# Reading an antibody interface with a Cdc6 C-terminal domain protein

An arginine on a strand, contacted by several light-chain residues, marked this site on a Cdc6 C-terminal domain-containing protein from Thermococcus.

Target sequence: MPRRPKYPSEVKVAIPKEITVLYETPILEILLTKNEAEMAERIINHIKTNGRLWPDEWKVIIPTKSSRDIQLYYRTLKKLVSLGLIGRGKEGSFILSGELSRKLTVMIEKVNALIGGV

Starting antibody Fv: VH: EVQLLESGGGLVQPGGSLRLSCAASGFTSSNQTESWVRQAPGKGLEWVSSIVGSRGTTYYADSVKGRFTISRDNSKNTLYLQMNSLRAEDTAVYYCARVVFISGSPGNAEQVWGQGTTVTVSS VL: QAVLTQPASLSASPGASASLTCTLRSGINVDIYDIYWYQQKPGSPPQYLLRYFIDSYKQQGSGVPSRFSGSKDASANAGILLISGLQSEDEADYYCMIFHNRAMVFGGGTKLTVL

Backbone model:
């Protein structure tokens, strides 16, 4: 069961998303578990290279074809769509989406409004 | 609002030809997916053909490949289906459908359907 | 080996809920498909109801009442159309559809009777 484990016994501030950690951490590892981030990178790179990913092309992403890898693939796809990094094309394919970037821009604007535009 | 209106149906003998038209009112994009779907009397919905994207890539059901040709004229906002070598089993109501993205809502797509035009192939 | 399978008929009482299923063939996983739903009344064209992929990526058709909703049952490999608060005008044929191998693939349809 690919659950995000609790951090190792090393002491961290109770907030694992401290601003310093966010600055130094790759974006996919901020948004996803380690295994999901590795899968997401494969998915995103495929779409960047080929323009899109068809739902029945899972073999191109996970050539080992284990049941666990297939379930991780499906879960990661759904998370990428939910986050707005991937969307759906007109023919039911998966394509890159700018929706997360747009949402984050709104959050930046909200922070700036809160602190008075310093 | 996009509205679709089919025309060109009628009675034709086996081996004959018809050209169906589907005129769109309202603003549509050449990037739309446009499709023909038919329904034989008392039967369910059957996809016939689609034309996809600005390049106009075409796809056909196996039952109509080589006999039917989908095309569109963006200057007239009109989708066409040229049907040749018609057979009795092509008798159906033919609907056109378009996938339309709703502005202001990213990732939103819905389909708009026409009222249908009837094709009857009998001797 | 139909790609989509729907029960031929379903009956439910006014005010109750109806759960219409659309089962994908083994080897075609419902988790990664948008499931489209259509309503068709006798003598009328099909009318688009909604599309469902996941809760955060779905779309209700224009003018479609909120008592129509989509979901999925992953264990059954099925899309689901839920109609709550059934009204007599909900009596119709209901079709599901997926885009599969670049084609629109329809289920055989379910006739919903509201008694």
């Amino acid at each position: 069961m690919p659950r995000r484990p609790k951090y190792p016994s090393e002491v961290k501030v109770a907030i694992p998303k401290e601003i310093t950690v966010l600055y130094e951490t790759p974006i996919l590892e901020i948004l996803l578990t380690k295994n999901e981030a590795e899968m997401a990178e494969r998915i995103i790179n495929h779409i960047k290279t080929n323009g899109r990913l068809w739902p029945d092309e899972w073999k191109v992403i996970i050539p080992t074809k284990s049941s666990r890898d297939i379930q991780l693939y499906y879960r990661t796809l759904k998370k990428l769509v939910s986050l707005g990094l991937i969307g759906r094309g007109k023919e039911g394919s998966f394509i890159l989406s700018g929706e997360l970037s747009r949402k984050l821009t709104v959050m930046i604007e909200k922070v700036n409004a809160l602190i008075g535009g310093v | 609002e996009v509205q679709l209106l089919e025309s060109g149906g009628g009675l034709v003998q086996p081996g004959g030809s018809l050209r169906l038209s589907c005129a769109a009112s309202g603003f549509t994009s050449s990037n739309q997916t446009e499709s023909w779907v038919r329904q034989a009397p008392g039967k369910g919905l059957e996809w016939v053909s689609s034309i996809v994207g600005s390049r106009g890539t075409t796809y056909y059901a196996d039952s109509v490949k080589g006999r039917f040709t989908i095309s569109r004229d963006n200057s007239k906002n009109t989708l066409y289906l040229q049907m040749n070598s018609l057979r009795a089993e092509d008798t159906a109501v033919y609907y056109c459908a378009r996938v339309v993205f709703i502005s202001g809502s990213p990732g939103n797509a819905e389909q708009v359907w026409g009222q249908g035009t009837t094709v009857t192939v009998s001797s | 080996q139909a790609v989509l399978t729907q029960p031929a008929s379903l009956s439910a009482s006014p005010g109750a809920s109806a759960s219409l299923t659309c089962t994908l063939r083994s080897g075609i996983n419902v988790d990664i498909y948008d499931i489209y739903w259509y309503q068709q009344k006798p003598g009328s064209p099909p009318q688009y109801l909604l599309r469902y992929f996941i809760d955060s990526y779905k779309q209700q058709g224009s003018g479609v009442p909120s008592r129509f909703s989509g979901s999925k049952d992953a264990s059954a490999n099925a899309g689901i159309l839920l109609i709550s608060g059934l009204q007599s005008e909900d009596e119709a044929d209901y079709y599901c559809m997926i885009f599969h191998n670049r084609a629109m693939v329809f289920g055989g349809g379910t006739k919903l009777t509201v008694l």

All structures and binding effects described here were computed, not measured. Each mutant was compared with the parent sequence, meaning the best design up to that point. Antibody residues carry the label VH or VL and are numbered sequentially along each chain; unlabelled residues belong to the target.

## CDR-H3 and CDR-L3 at the strand and loops

The first mutant combined VH N31D and VH A109Y. VH Asn31 had made a backbone hydrogen bond to Lys90, while VH Ala109 had no lasting contact. Per the model, the pair probably enhanced recognition, and both were carried forward. VH Tyr109 lay against Gly89 and Lys90 and hydrogen-bonded to the Gly89 backbone, and VH Pro106 reached the target's Arg102. VH Asp31 lost contact, suggesting, without proving, that the tyrosine was responsible.

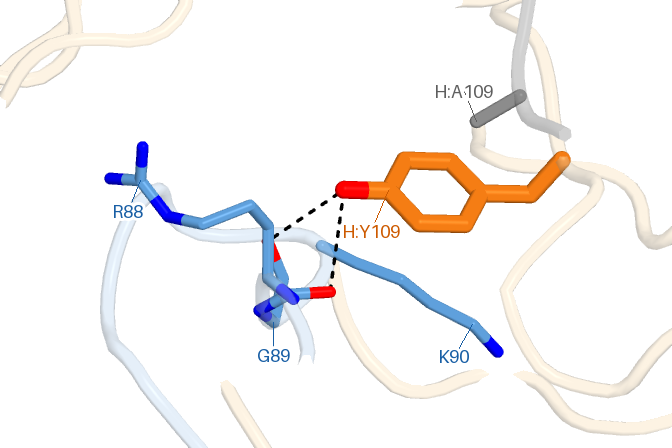
VH A109Y beside Arg88, Gly89 and Lys90, with the old side chain gray, the new one orange and the target blue. Throughout, dashed lines are the polar contacts of just the one model drawn; some don't hold up in repeat predictions, and the text doesn't count them.

Next came VH Y109W with VL R102W. Besides the tyrosine, this replaced an arginine that rested on Trp54 and formed salt bridges with Asp56 and Glu57. The pair made for a far worse predicted binder, with no reliable bound arrangement. Lost charge pairing or excess bulk could have been responsible.

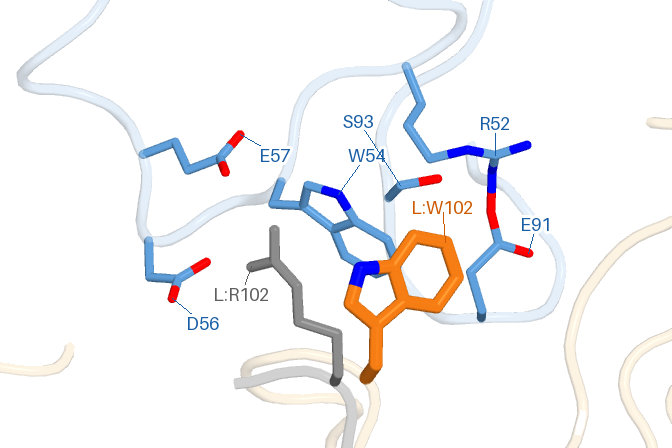
VL R102W overlaid on the parent's pose near Trp54, Asp56 and Glu57.

VH G107F replaced a glycine that had no persistent contact. Its predicted affinity exceeded that of the parent sequence, and it was kept. The ring lay across Gly87, Arg88, Ile95 and Ser97. Covering this surface apparently outweighed the contacts lost between VH Pro106 and target Arg102, and between VL Ile54 and Val81.

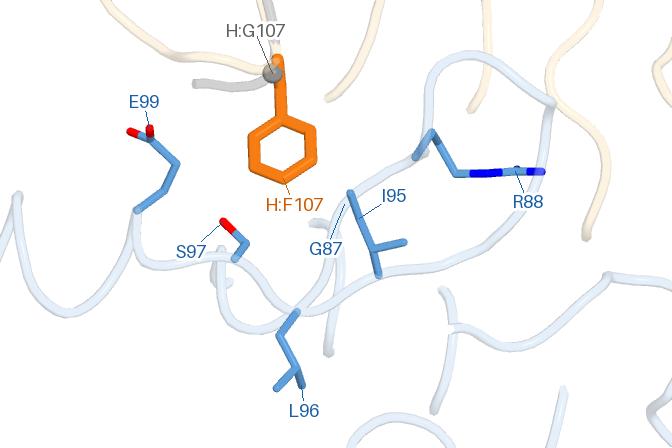
VH G107F with Gly87, Arg88, Ile95 and Ser97.

VH F101R exchanged a ring that leaned on Lys90. My read of the prediction was probably no real difference, and the parent sequence stayed. The arginine found no stable partner, suggesting that the ring had contributed little.

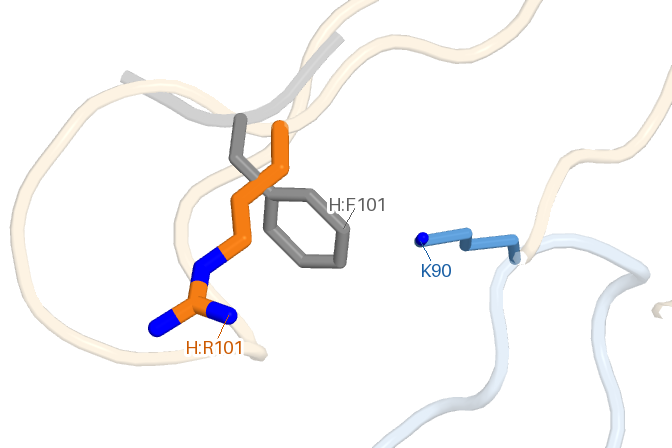
VH F101R beside Lys90.

## Around Ser82 and Arg88

VH Y109S was paired with VL S56N. The tyrosine had touched Lys90 and hydrogen-bonded to the Arg88 and Gly89 backbone; the serine had bonded to Ser82. Per the model, the pair probably impaired recognition. VL Asn56 engaged Ser82 more fully and VH Asp31 gained a salt bridge to Lys90, but VH Ser109 made no lasting contact and VH Phe107 left Arg88. Losing the aromatic ring seemed the likelier cause.

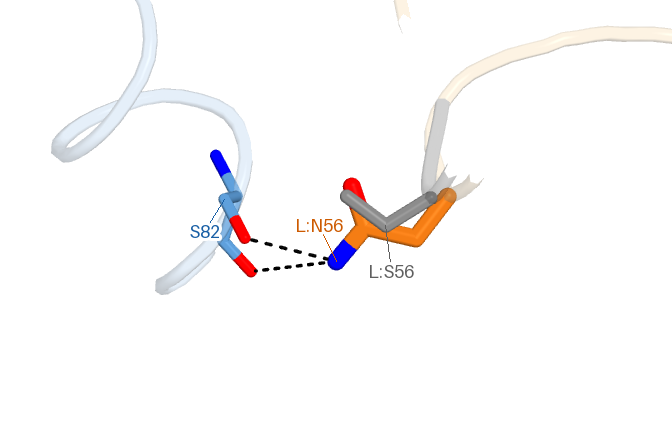
VL S56N beside Ser82.

VL Y33W and VL D34W replaced residues lying against Pro55 and Arg88, respectively. Together they made for a much worse predicted binder that could not be placed on the target with confidence. Adjacent tryptophans may have crowded the interface.

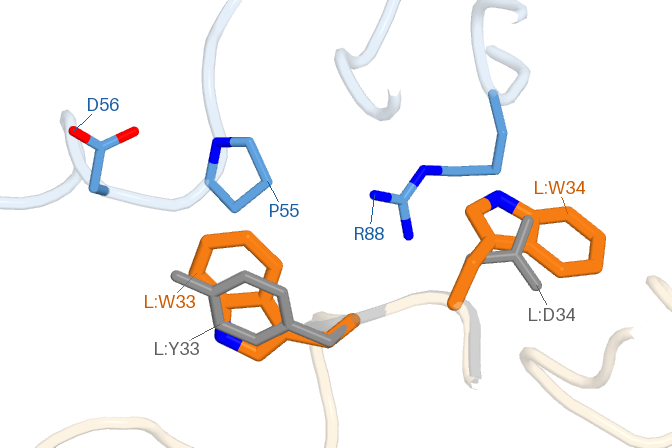
VL Y33W and VL D34W overlaid on the parent's pose near Pro55, Asp56 and Arg88.

VL D34W was then tried alone, changing only the neighbor of Arg88. Its predicted affinity trailed far behind that of the parent sequence, again without a dependable pose. This mutation therefore sufficed for a large loss, probably because a small acid suited the space beside Arg88 better than a bulky indole.

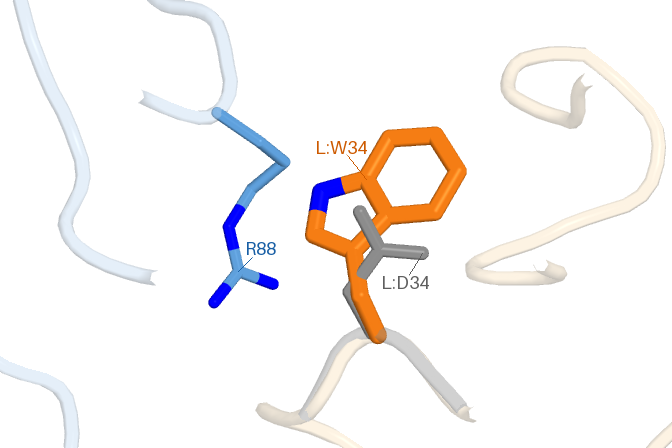
VL D34W overlaid on the parent's pose beside Arg88.

## The heavy chain around Lys90 and Ile95

VH F101S revisited the ring that leaned on Lys90. I read the prediction as a probable gain in affinity, and this mutant became the parent sequence. The serine hydrogen-bonded to Lys90, and VH Tyr109 regained its packing against Gly89. Since arginine had changed little here, the benefit probably came from giving the lysine a hydrogen-bond acceptor rather than from simply removing the ring.

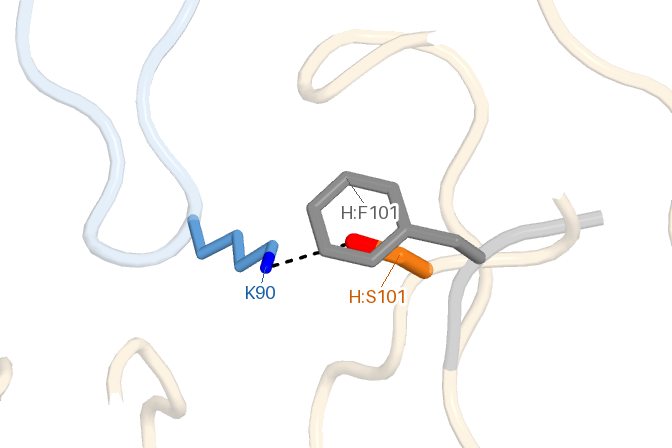
VH F101S beside Lys90.

VH T33Y and VH V99F enlarged two residues that touched Lys90. Per the model, they probably left recognition intact, and neither was adopted. Both rings met Lys90, VH Tyr33 also reached Glu91, and VL Asp34 formed a salt bridge with Arg88. However, VH Ser101 lost its hydrogen bond and VH Tyr109 its Gly89 packing, so gains and losses may have cancelled.

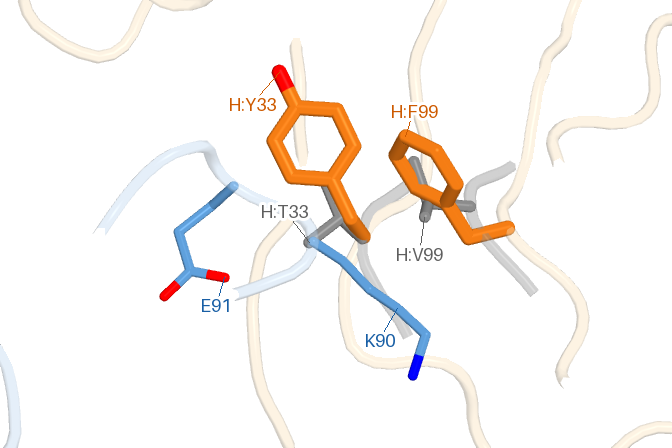
VH T33Y and VH V99F with Lys90 and Glu91.

VH Y59M and VH F107I replaced a tyrosine that grazed Trp54 and the ring spanning Gly87, Arg88, Ile95 and Ser97. They made for a worse predicted binder. The methionine had no stable contact, the isoleucine touched only Glu99, and VH Thr33 left Lys90, although VL Ile54 regained Val81. Vacating the Ile95 patch was the likeliest cost.

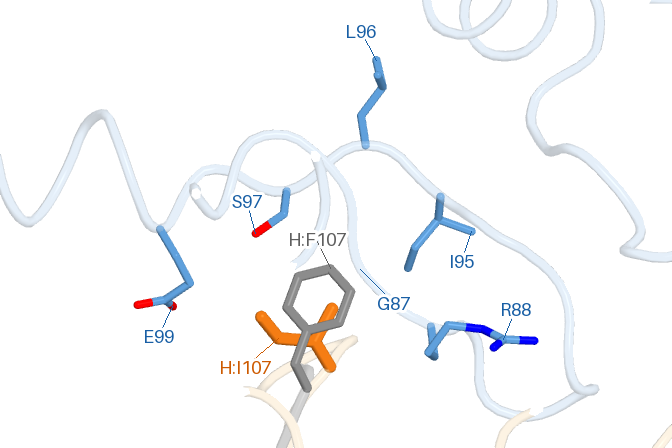
VH F107I with Gly87, Arg88, Ile95, Ser97 and Glu99.

## Gly89 and the acidic loop

VH Y109T and VL R102N changed the tyrosine along Arg88, Gly89 and Lys90 and the arginine facing Trp54, Asp56 and Glu57. The computed affinity fell far short of the parent's, and no trustworthy complex emerged. The shorter, neutral side chains presumably could not replace the ring's packing or the arginine's charge.

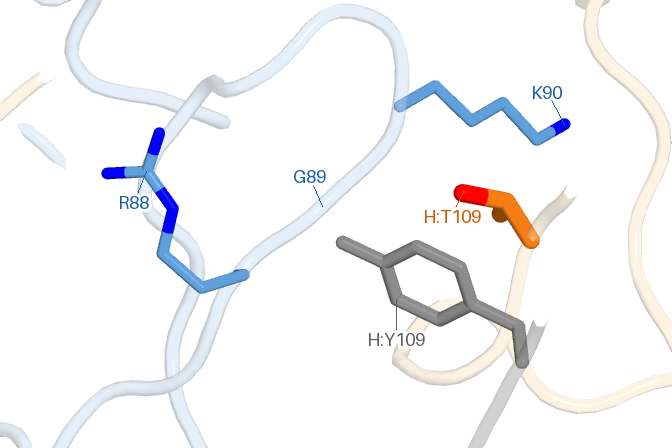
VH Y109T with Arg88, Gly89 and Lys90.

VL R102V changed only that arginine, the partner of Trp54, Asp56 and Glu57. My read of the model was a probable loss in affinity. Valine held none of those contacts; elsewhere, VH Thr33 left Lys90 and VL Asp34 formed a salt bridge with Arg88. The acidic loop appeared to prefer a long, positive side chain.

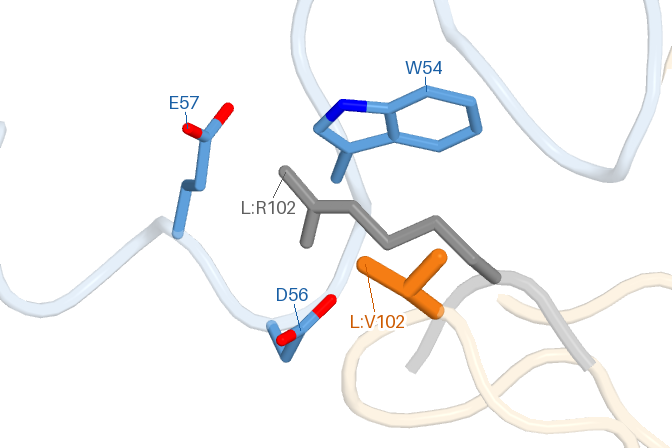
VL R102V with Trp54, Asp56 and Glu57.

VH V99G came with VH Y109F. The valine had touched Lys90, while the tyrosine had covered Gly89 and Lys90 and bonded to the Arg88 and Gly89 backbone. Per the model, the pair probably enhanced recognition, and both were kept. VH Phe109 retained the packing without the hydrogen bonds, VH Gly99 only brushed Lys90, and VL Asn101 gained a backbone hydrogen bond to Asp56. These contacts did not clearly explain the gain; glycine may have let the loop settle differently.

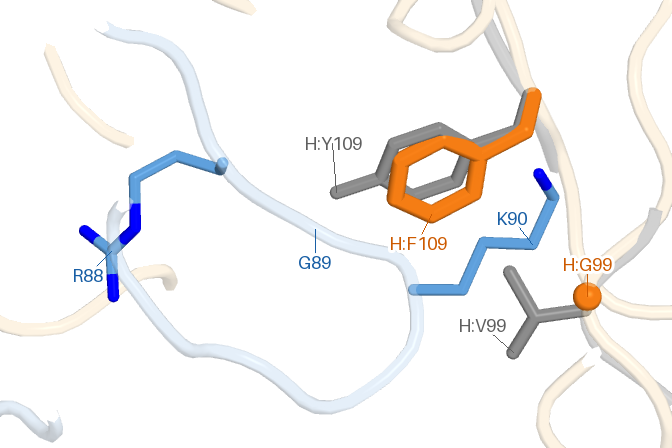
VH V99G and VH Y109F with Arg88, Gly89 and Lys90.

## The helix and the Glu91 turn

VL D31M replaced an aspartate that touched Tyr74 and formed a salt bridge with Lys78. It made for a worse predicted binder. Methionine merely skimmed Lys78, and VL Phe53 lost its contact with that lysine. The negative charge had probably helped hold Lys78 in place.

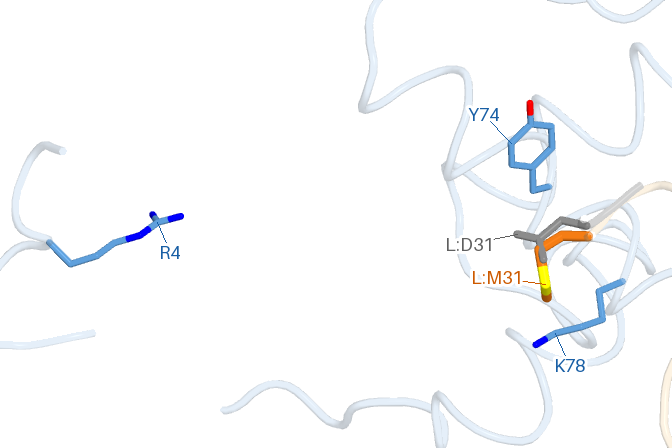
VL D31M with Arg4, Tyr74 and Lys78.

VL F99L and VL N101S altered a ring resting on Glu91 and Gly92 and a residue with a backbone hydrogen bond to Asp56. The modelled affinity trailed the parent's by a wide margin. Yet leucine kept the same partners, serine bonded to Asp56, and VH Asp31 and VL Asp34 gained salt bridges to Lys90 and Arg88, respectively. VL Ile32 lost Leu77, but the contacts hardly accounted for so large a drop.

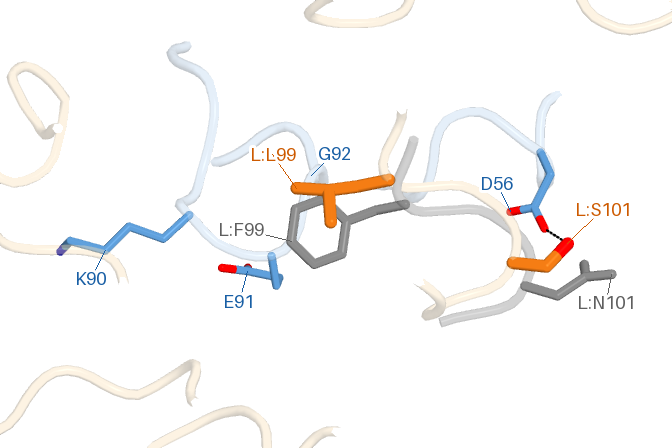
VL F99L and VL N101S with Asp56, Lys90, Glu91 and Gly92.

VH T33Y and VH F109Y changed a threonine against Lys90 and Glu91 and the ring against Gly89 and Lys90. I read the prediction as probably no real difference, so the parent sequence stayed. VH Tyr33 kept the threonine's partners, while VH Tyr109 restored the backbone hydrogen bonds and added packing against Arg88. The ring at VH 109 thus seemed more important than its hydroxyl.

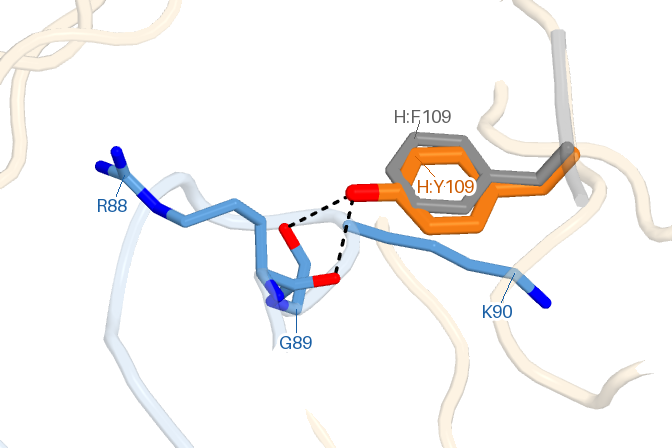
VH F109Y with Arg88, Gly89 and Lys90.

VH T33K and VL F53D replaced that same threonine and a ring nestled among Lys78, Val81, Arg88 and Phe94. Per the model, they probably impaired recognition severely, leaving the binding geometry uncertain. A charge in a largely hydrophobic pocket, or a lysine beside Lys90, could each have been costly.

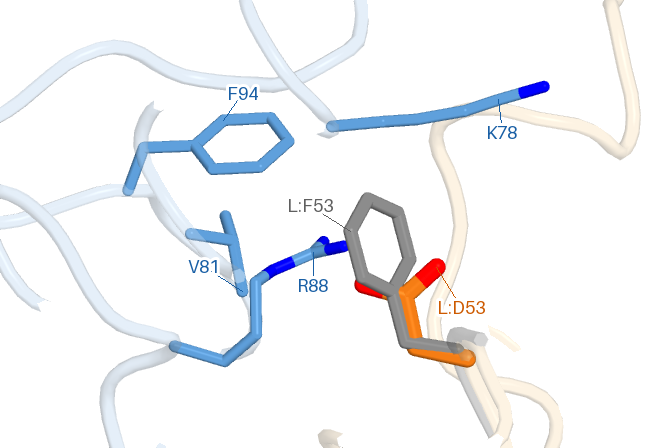
VL F53D overlaid on the parent's pose among Lys78, Val81, Arg88 and Phe94.

## The whole interface

The best design carried VH N31D, V99G, F101S, G107F and A109F, with VL unchanged. It was predicted to bind far better than the starting antibody.

Final sequence: VH: EVQLLESGGGLVQPGGSLRLSCAASGFTSSDQTESWVRQAPGKGLEWVSSIVGSRGTTYYADSVKGRFTISRDNSKNTLYLQMNSLRAEDTAVYYCARGVSISGSPFNFEQVWGQGTTVTVSS VL: QAVLTQPASLSASPGASASLTCTLRSGINVDIYDIYWYQQKPGSPPQYLLRYFIDSYKQQGSGVPSRFSGSKDASANAGILLISGLQSEDEADYYCMIFHNRAMVFGGGTKLTVL

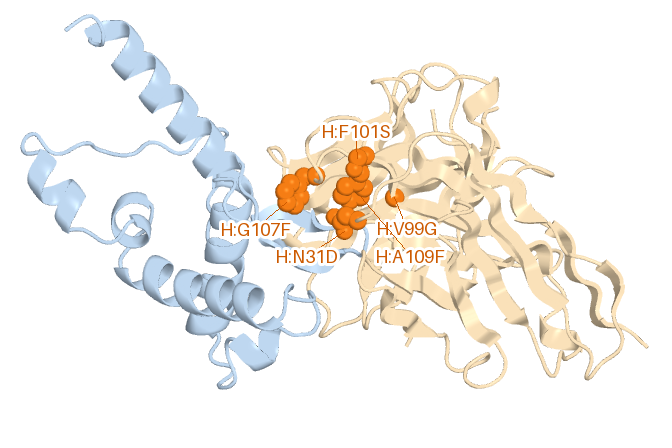
The final complex, with the target pale blue, the antibody pale orange and side chains differing from the start as orange spheres.

In VH, the predictions favored phenylalanine at 107 over the Ile95 patch and a small hydrogen-bonding residue at 101 facing Lys90. They also favored phenylalanine or tyrosine at VH 109 along Gly89 and Lys90, although that position was only ever changed alongside another.

In VL, they favored complementary charges: VL Asp31 for Lys78, a compact VL Asp34 beside Arg88, and VL Arg102 for Asp56 and Glu57. Paired mutations gave more tentative support for keeping VL Phe53 and VL Phe99. VL Ile32 and VL Tyr57 made broad contacts but were never varied.

The changes to avoid were tryptophan at VL 34, loss of those charges, and probably non-aromatic replacements at VH 107 or 109. Extra hydrogen bonds and larger side chains did not by themselves ensure better predicted binding.